# Designing a minibinder against a Rhodobacterales glutathione S-transferase

The target is a glutathione S-transferase from Rhodobacterales.

Target sequence: MITLYHSPRSRSTSVLSLLRLMGKETEVKVQTIQVKRRGGLGDSDPRNPHPEGKVPVLEVDGRMIRERAAIMLWLTDHFDSALGRGISSPVRGDYLSWLFYYGNVMEPLMYLSFLEVTDNPMVNEWCRDNAAMYAALEVALSGHDFLVDDQISAADILVASPFTWIPDMVPDSEPIRNWLSRCEAAQDMAWLAEVENAGLRELGLADEQESA

Starting binder sequence: SSPALERELEEFLAEVERQLVMLGFSKEDAREVAKRIRKIVLKHLTPKVLKEVKKEVRAVLFSAFIYDGGGDKPRLASAVERAARKAIARALS

A model of the two together, with the target as the first chain:
Amino acid sequence: MITLYHSPRSRSTSVLSLLRLMGKETEVKVQTIQVKRRGGLGDSDPRNPHPEGKVPVLEVDGRMIRERAAIMLWLTDHFDSALGRGISSPVRGDYLSWLFYYGNVMEPLMYLSFLEVTDNPMVNEWCRDNAAMYAALEVALSGHDFLVDDQISAADILVASPFTWIPDMVPDSEPIRNWLSRCEAAQDMAWLAEVENAGLRELGLADEQESA
Amino acid sequence: SSPALERELEEFLAEVERQLVMLGFSKEDAREVAKRIRKIVLKHLTPKVLKEVKKEVRAVLFSAFIYDGGGDKPRLASAVERAARKAIARALS
């Protein structure tokens, strides 16, 4: 039994999108839960097996897999999916590199930028800067339509996802904008919106009005 | 209130505006949220109040950034305003 613990409008939404693209959305149980969000925007959920109360987490026969990249890697390997690059693929190394780049470099840089601490030279030693990140994306996209090759993979879903949450992050770069459009077109956004809205209704968060 | 304390408030509100824009608010909408917070805080402006307001508002904005970049902007704007009011109530109790 494989269960994805998912919260609408969160990091786990990209895993839900991956499941749809793989055609495996009916072979993985999706348990919709809340997560604690400051300002009364969400509460902790006792059903969440994640030791830190986060999402996503994937439960496989009672064992927990955390981290979006690890979950996506596990799922694409488990199902031998075209959205992954298996051990025998000549581009498997590139696939793994992008999956780990997100969590090791890109996401920390995003948080540090939001906190306005990127003027600290130690941030450059750790993560470089936004220009280096955009350059890395442009290099990958100079030779193929997606990050790893000419076919979409979980690496694209993962790395593209923050650009939809943080539109200000999108640079003045035609290759990157075109890649983001290709990622959006490849995903089933209508299905995803329907599932997200159903999850919000299940949690009692749909159509919530501002209240003083 | 002192001119130094009011300057600190304005610096904080500028920080809030920048963070709201990073979360997808228009500059105009971010400024309107900051204006509402200023109005609420100025009525009770002390070092203790400002310290608590900074703490609570920053927590809400960072939490929104961690998840989905703000998601429902009216709900986030309301949550920021509630955080300021809650912080004032705590500081005055």

Nothing here is measured in a lab: the structures and the effect of each substitution are all computer predictions.

## Helix 3 and the loop that follows it

Round 1. L61, in the binder's helix 3, rests against target F114. What does L61E do?

Result: A large predicted loss, so the starting design remains the reference, the best so far on which each round builds. The variant cannot be placed reliably on the target, leaving its contacts unknown. A likely reason is that leucine suits the nonpolar ring of F114, whereas glutamate would have to shed water there without a charged partner.

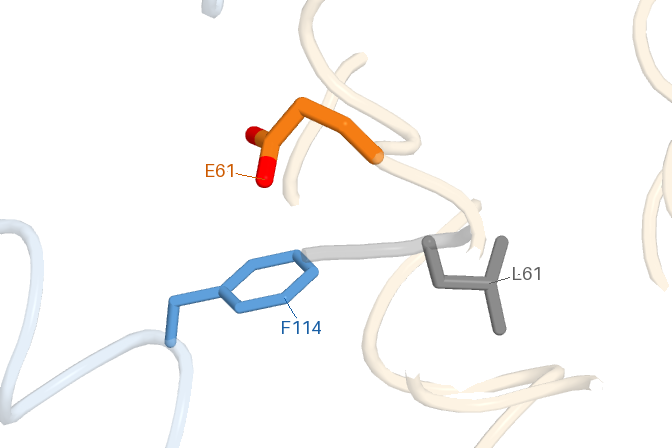
L61E overlaid on the earlier design's pose beside target F114, with the old side chain in gray, the new one in orange and the target residue in blue. Each close-up shows one of several predicted models, with close polar atoms joined by dashes; the text follows the consensus of the predictions, so the two can differ.

Round 2. D72, in the binder's loop after helix 3, only grazes target R9. How does D72A fare?

Result: The prediction is essentially unchanged, and the reference stays. A72 has no stable partner. Elsewhere, the backbones of binder F65 and D68 gain hydrogen bonds to target R11, and that of binder G69 gains one to target W165, with no net benefit. The acid at position 72 appears dispensable.

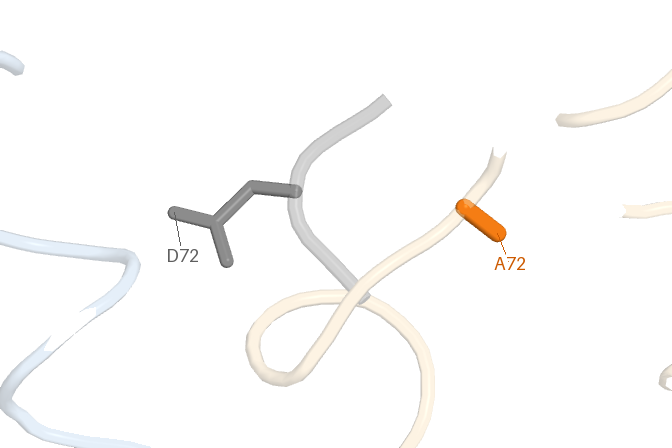
D72A, with the old binder overlaid on the new pose and no target residue near enough to draw.

Round 3. In the same binder loop, G69 brushes target W165, as D72 does target R9. What comes of G69A + D72N?

Result: A predicted gain makes this pair the new reference. A69 lies against target S10 and W165 and forms a backbone-to-backbone hydrogen bond with target R9, while N72 just reaches target E210. The bonds from binder F65 and D68 to target R11 appear again, though they bring no benefit in round 2. Alanine may fill a small space by the tryptophan and steady the loop, but this round cannot divide the credit between the substitutions.

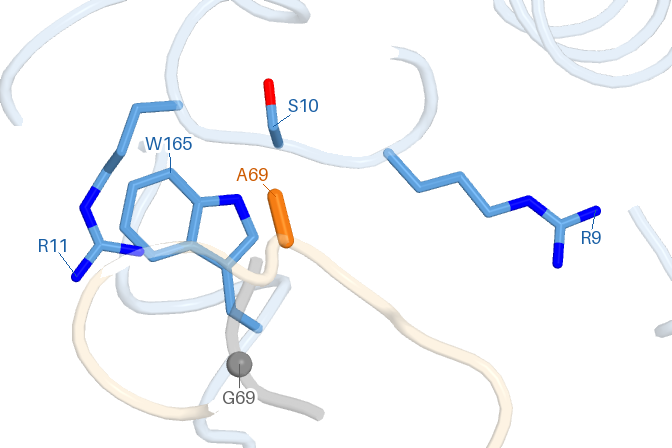
G69A among target R9, S10, R11 and W165, with the old binder overlaid on the new pose.

## Helices 1 and 4

Round 4. E15, in the binder's helix 1, holds its negative charge near that of target E116. What happens with E15Q?

Result: The substitution brings a predicted gain and joins the reference. Q15 lies against E116 and hydrogen bonds to it. Glutamine has much the same reach as glutamate but is neutral and can donate a hydrogen bond, so it probably turns a repulsion into an attraction.

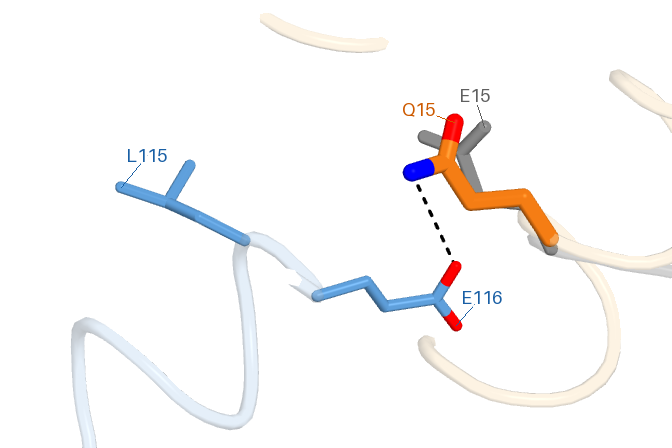
E15Q beside target L115 and E116.

Round 5. R75, in the binder's helix 4, leans on target L41. What is the effect of R75N?

Result: Neither a gain nor a loss is predicted, and the reference keeps R75. The shorter N75 only skims target L41 and E208, while binder M22 picks up a contact with target I166. The arginine's contact seems to contribute little, unless the new one offsets its loss.

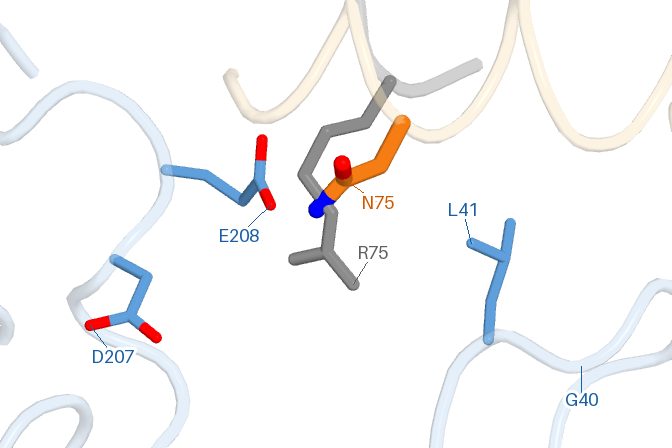
R75N with target G40, L41, D207 and E208.

Round 6. Farther along helix 4, binder I88 has no lasting contact with the target. Does I88V matter?

Result: The two designs come out about level, so the substitution is not kept. V88 has no regular target partner either, which probably explains why trimming a carbon here goes unnoticed.

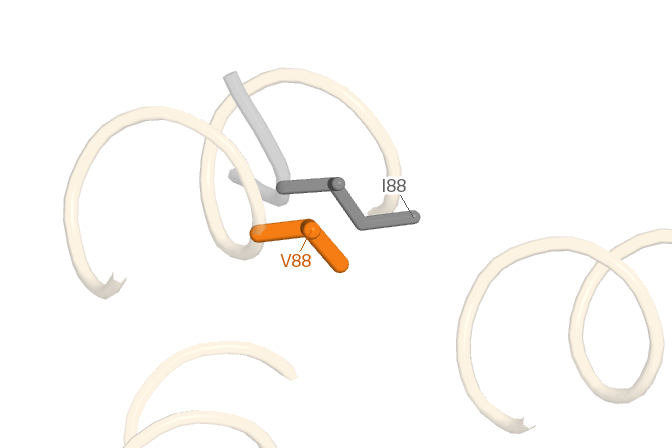
I88V, with no target residue within drawing distance.

## Around target F114, L115 and R38

Round 7. Binder L23 in helix 1 and L61 in helix 3 both press on target F114, and G70 in the binder's loop lightly meets target R9 and W165. What follows from L23N + L61R + G70S?

Result: The predicted loss is large, and none of the three is kept. No dependable bound arrangement emerges. Replacing two leucines around an aromatic ring with polar or charged residues plausibly breaks up a hydrophobic cluster. That fits round 1, where the opposite charge at position 61 also does poorly, although no single substitution can be blamed here.

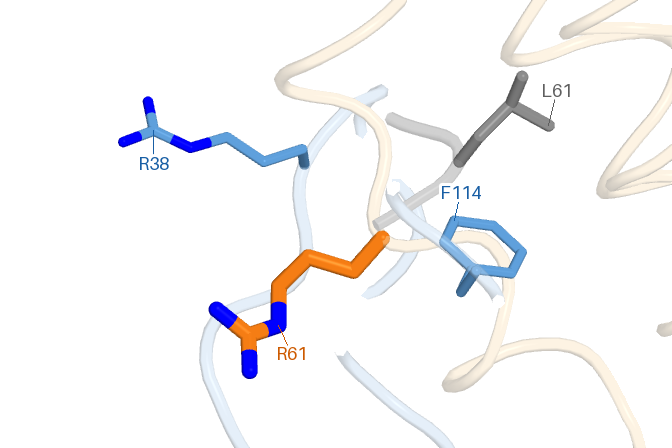
L61R overlaid on the earlier design's pose, near target R38 and F114.

Round 8. R58 sits in the binder's helix 3 without a consistent target partner. What does R58L change?

Result: The prediction hardly moves, and the reference stands. L58 finds no firm contact, suggesting that a hydrophobic side chain has little to work with here. The hydrogen bond from binder Q15 to target E116 disappears at no evident cost, so round 4 may owe more to removing the repulsion than to making that bond.

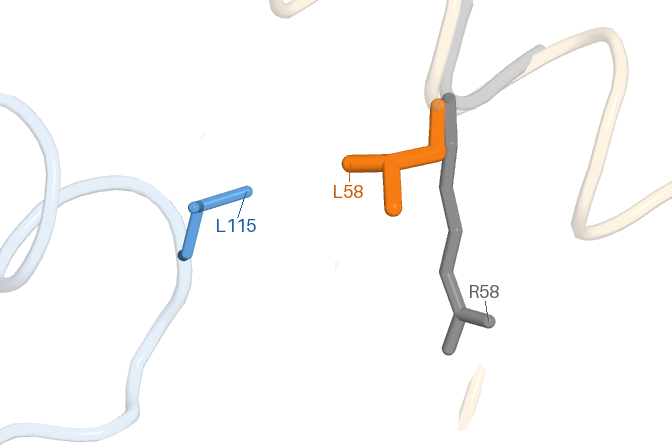
R58L with target L115.

Round 9. Binder R18 in helix 1 forms a salt bridge with target E116. In helix 3, binder F62 nestles against target Y111, F114 and L115, and binder S63 touches target R38 and hydrogen bonds to its backbone. How does R18N + F62Y + S63Y compare?

Result: It suffers a large predicted loss and is dropped. Its position on the target is too uncertain to read contacts from. Each substitution could contribute: N18 lacks the charge for a salt bridge, Y62 brings a hydroxyl to a largely nonpolar patch, and Y63 puts a bulky ring where a small serine meets the target's backbone.

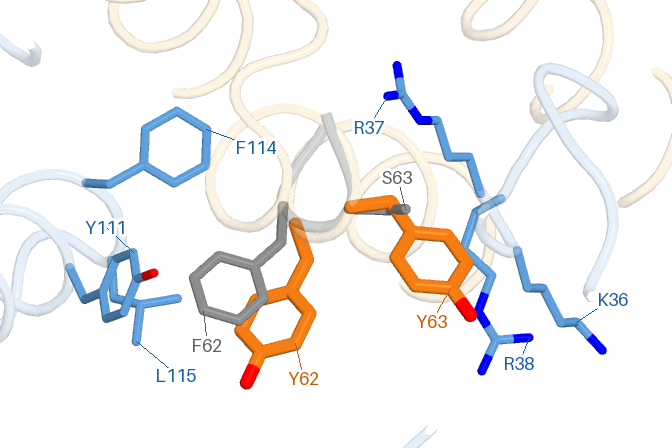
F62Y + S63Y overlaid on the earlier design's pose, with target K36, R37, R38, Y111, F114 and L115.

Round 10. Binder L23 contacts target F114, and binder A79 in helix 4 sits against target G39 and L41. What about L23W + A79I?

Result: A large loss is predicted, leaving the reference as it is. The binder has no trustworthy placement. Both new side chains are hydrophobic but larger than the old ones, so crowding is a reasonable guess, at either site or both.

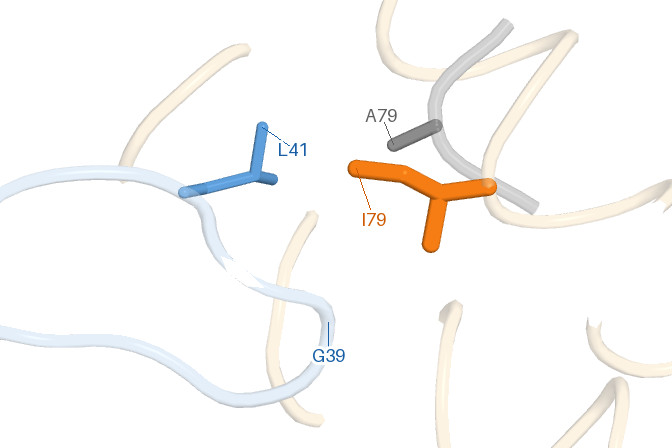
A79I beside target G39 and L41.

## Along the target loop from V35 to L41

Round 11. Binder Q15 touches and hydrogen bonds to target E116. In helix 3, binder K55 has no regular partner, and binder Y67 lies against target V35 and R37. Where does Q15E + K55R + Y67L lead?

Result: To a large predicted loss, so all three are discarded. There is no reliable model of the complex to inspect. Q15E undoes round 4 and presumably restores the repulsion with E116. Leucine may also suit the site by R37 poorly, but its share, like that of K55R, is unknown.

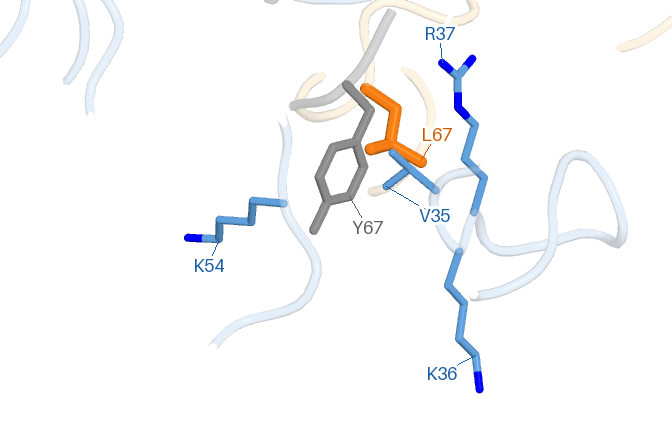
Y67L overlaid on the earlier design's pose, with target V35, K36, R37 and K54.

Round 12. Binder V21 in helix 1 grazes target D168. In helix 4, binder R75 rests on target L41, and binder V80 has no persistent target contact. What does V21L + R75A + V80A do?

Result: Together they give a predicted gain and become the reference. L21 faintly touches target P167 and D168, A75 only just reaches L41, and A80 still has no stable partner. These contacts do not explain the gain, and no one substitution can be credited.

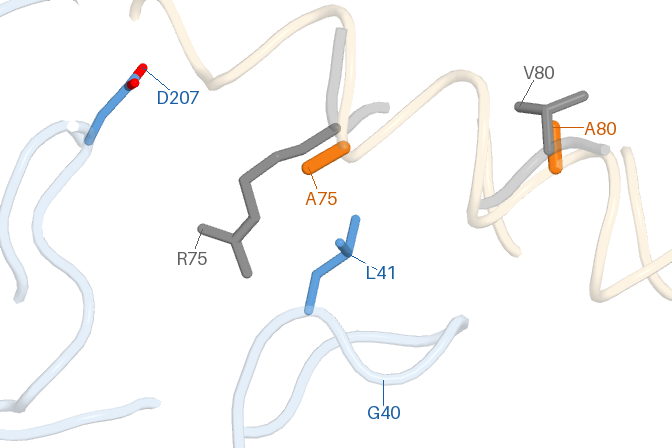
R75A + V80A with target G40, L41 and D207.

Round 13. In the current reference, binder Y67 leans on target R37 and shares a backbone-to-backbone hydrogen bond with target R11. How does Y67N turn out?

Result: A gain is predicted, and N67 enters the reference. It stays against R37, and its backbone now hydrogen bonds to that residue rather than to R11. Binder M22 also meets target I166, as it does without net benefit in round 5. A compact polar side chain may fit beside the charged R37 more easily than a large ring. This is compatible with round 11, where nonpolar leucine comes mixed with other substitutions.

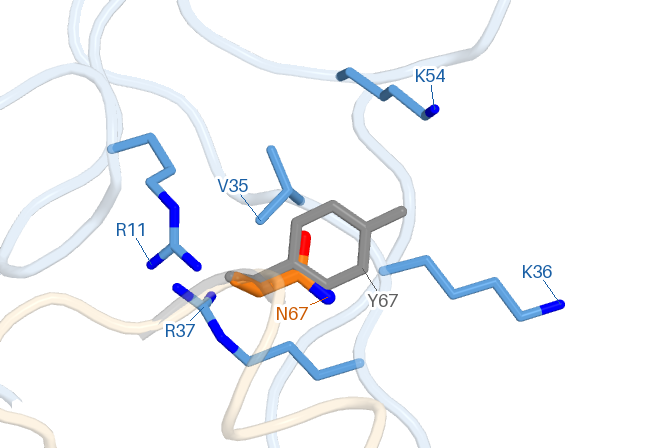
Y67N among target R11, V35, K36, R37 and K54.

## The target's aromatic residues Y111, F114 and W165

Round 14. L23, in the binder's helix 1, sits against target F114. What is the effect of L23E?

Result: This substitution alone causes a large predicted loss, so L23 stays. The variant finds no convincing position on the target. As at position 61, burying a charge beside F114 is probably costly. The designs carrying asparagine or tryptophan here also lose heavily, which fits a need for a medium-sized nonpolar residue, though both contain other substitutions.

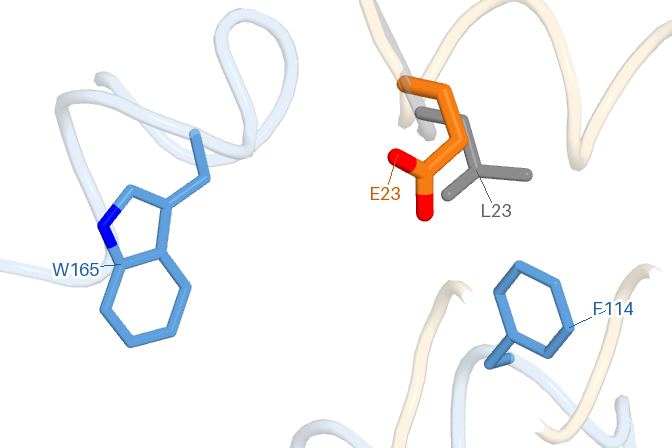
L23E overlaid on the earlier design's pose, with target F114 and W165.

Round 15. In helix 3, binder F65 contacts target M110, Y111, F114 and I166, and binder I66 contacts target Y111. Both hydrogen bond through their backbones to target R11. What happens with F65I + I66V?

Result: The pair shows a predicted loss and is not carried forward. Both bonds to R11 survive, V66 still meets Y111, and I65 keeps Y111, F114 and I166 but no longer reaches M110. The smaller side chains probably fill this hydrophobic patch less completely, and either or both could be responsible.

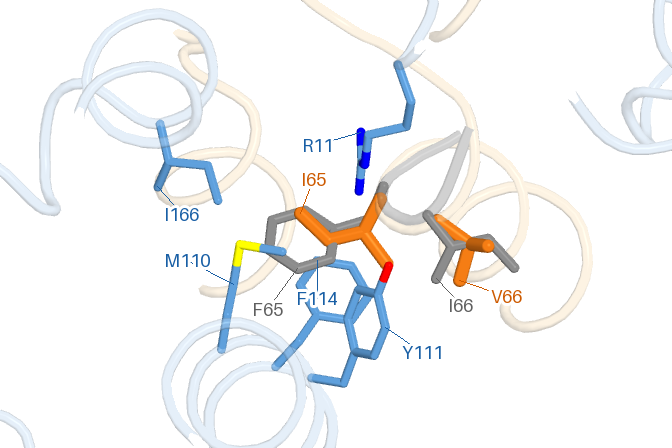
F65I + I66V with target R11, M110, Y111, F114 and I166.

Round 16. A69, in the binder's loop, touches target S10 and W165 and hydrogen bonds backbone to backbone with target R9. What comes of A69G?

Result: Returning to glycine is a predicted loss, and the reference keeps A69. G69 retains the bond to R9 but gives up the close fit against S10 and W165. Because this round isolates position 69, it suggests that alanine's methyl group matters in round 3, through those contacts, a less flexible loop, or both.

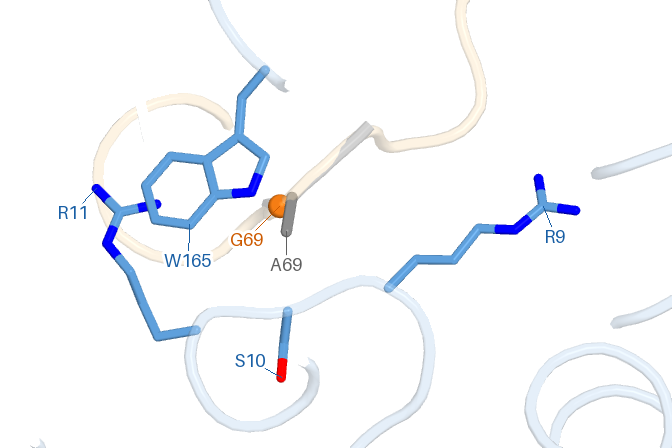
A69G among target R9, S10, R11 and W165.

## The whole interface

The best design overall is the reference set in round 13. It carries E15Q + V21L + Y67N + G69A + D72N + R75A + V80A, shows a large predicted gain over the start, and has a confidently modelled interface.

Final binder sequence: SSPALERELEEFLAQVERQLLMLGFSKEDAREVAKRIRKIVLKHLTPKVLKEVKKEVRAVLFSAFINDAGGNKPALASAAERAARKAIARALS

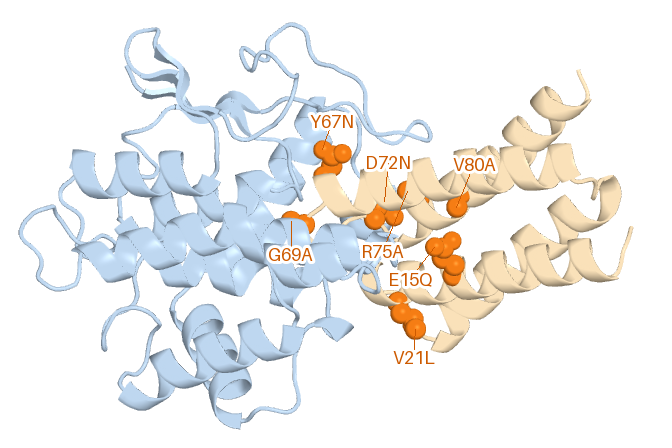
The whole final complex, with the target in pale blue, the binder in pale orange and the side chains that differ from the start as orange spheres.

The predictions favor a hydrophobic cluster around target F114, built from binder M22, L23, L61, F62 and F65, with I66 beside target Y111. They prefer leucine at 23 and 61, and F65 and I66 over a smaller pair.

Around this core, they favor neutral glutamine at binder position 15, facing target E116 alongside the salt bridge from binder R18. They also favor asparagine at 67 against target R37, and alanine at 69 against target S10 and W165. The backbones of binder residues 65, 66 and 68 bond to target R11, and the small S63 and A79 of the binder sit close to the target's R38 to L41 stretch. Binder positions 58, 72, 75 and 88 tolerate the single substitutions tried.

The predictions argue against an acid at binder position 15, 23 or 61, and against glycine at 69. With less certainty, since the evidence comes from combined substitutions, they also discourage other polar residues around target F114 and added bulk at binder positions 23, 63 and 79.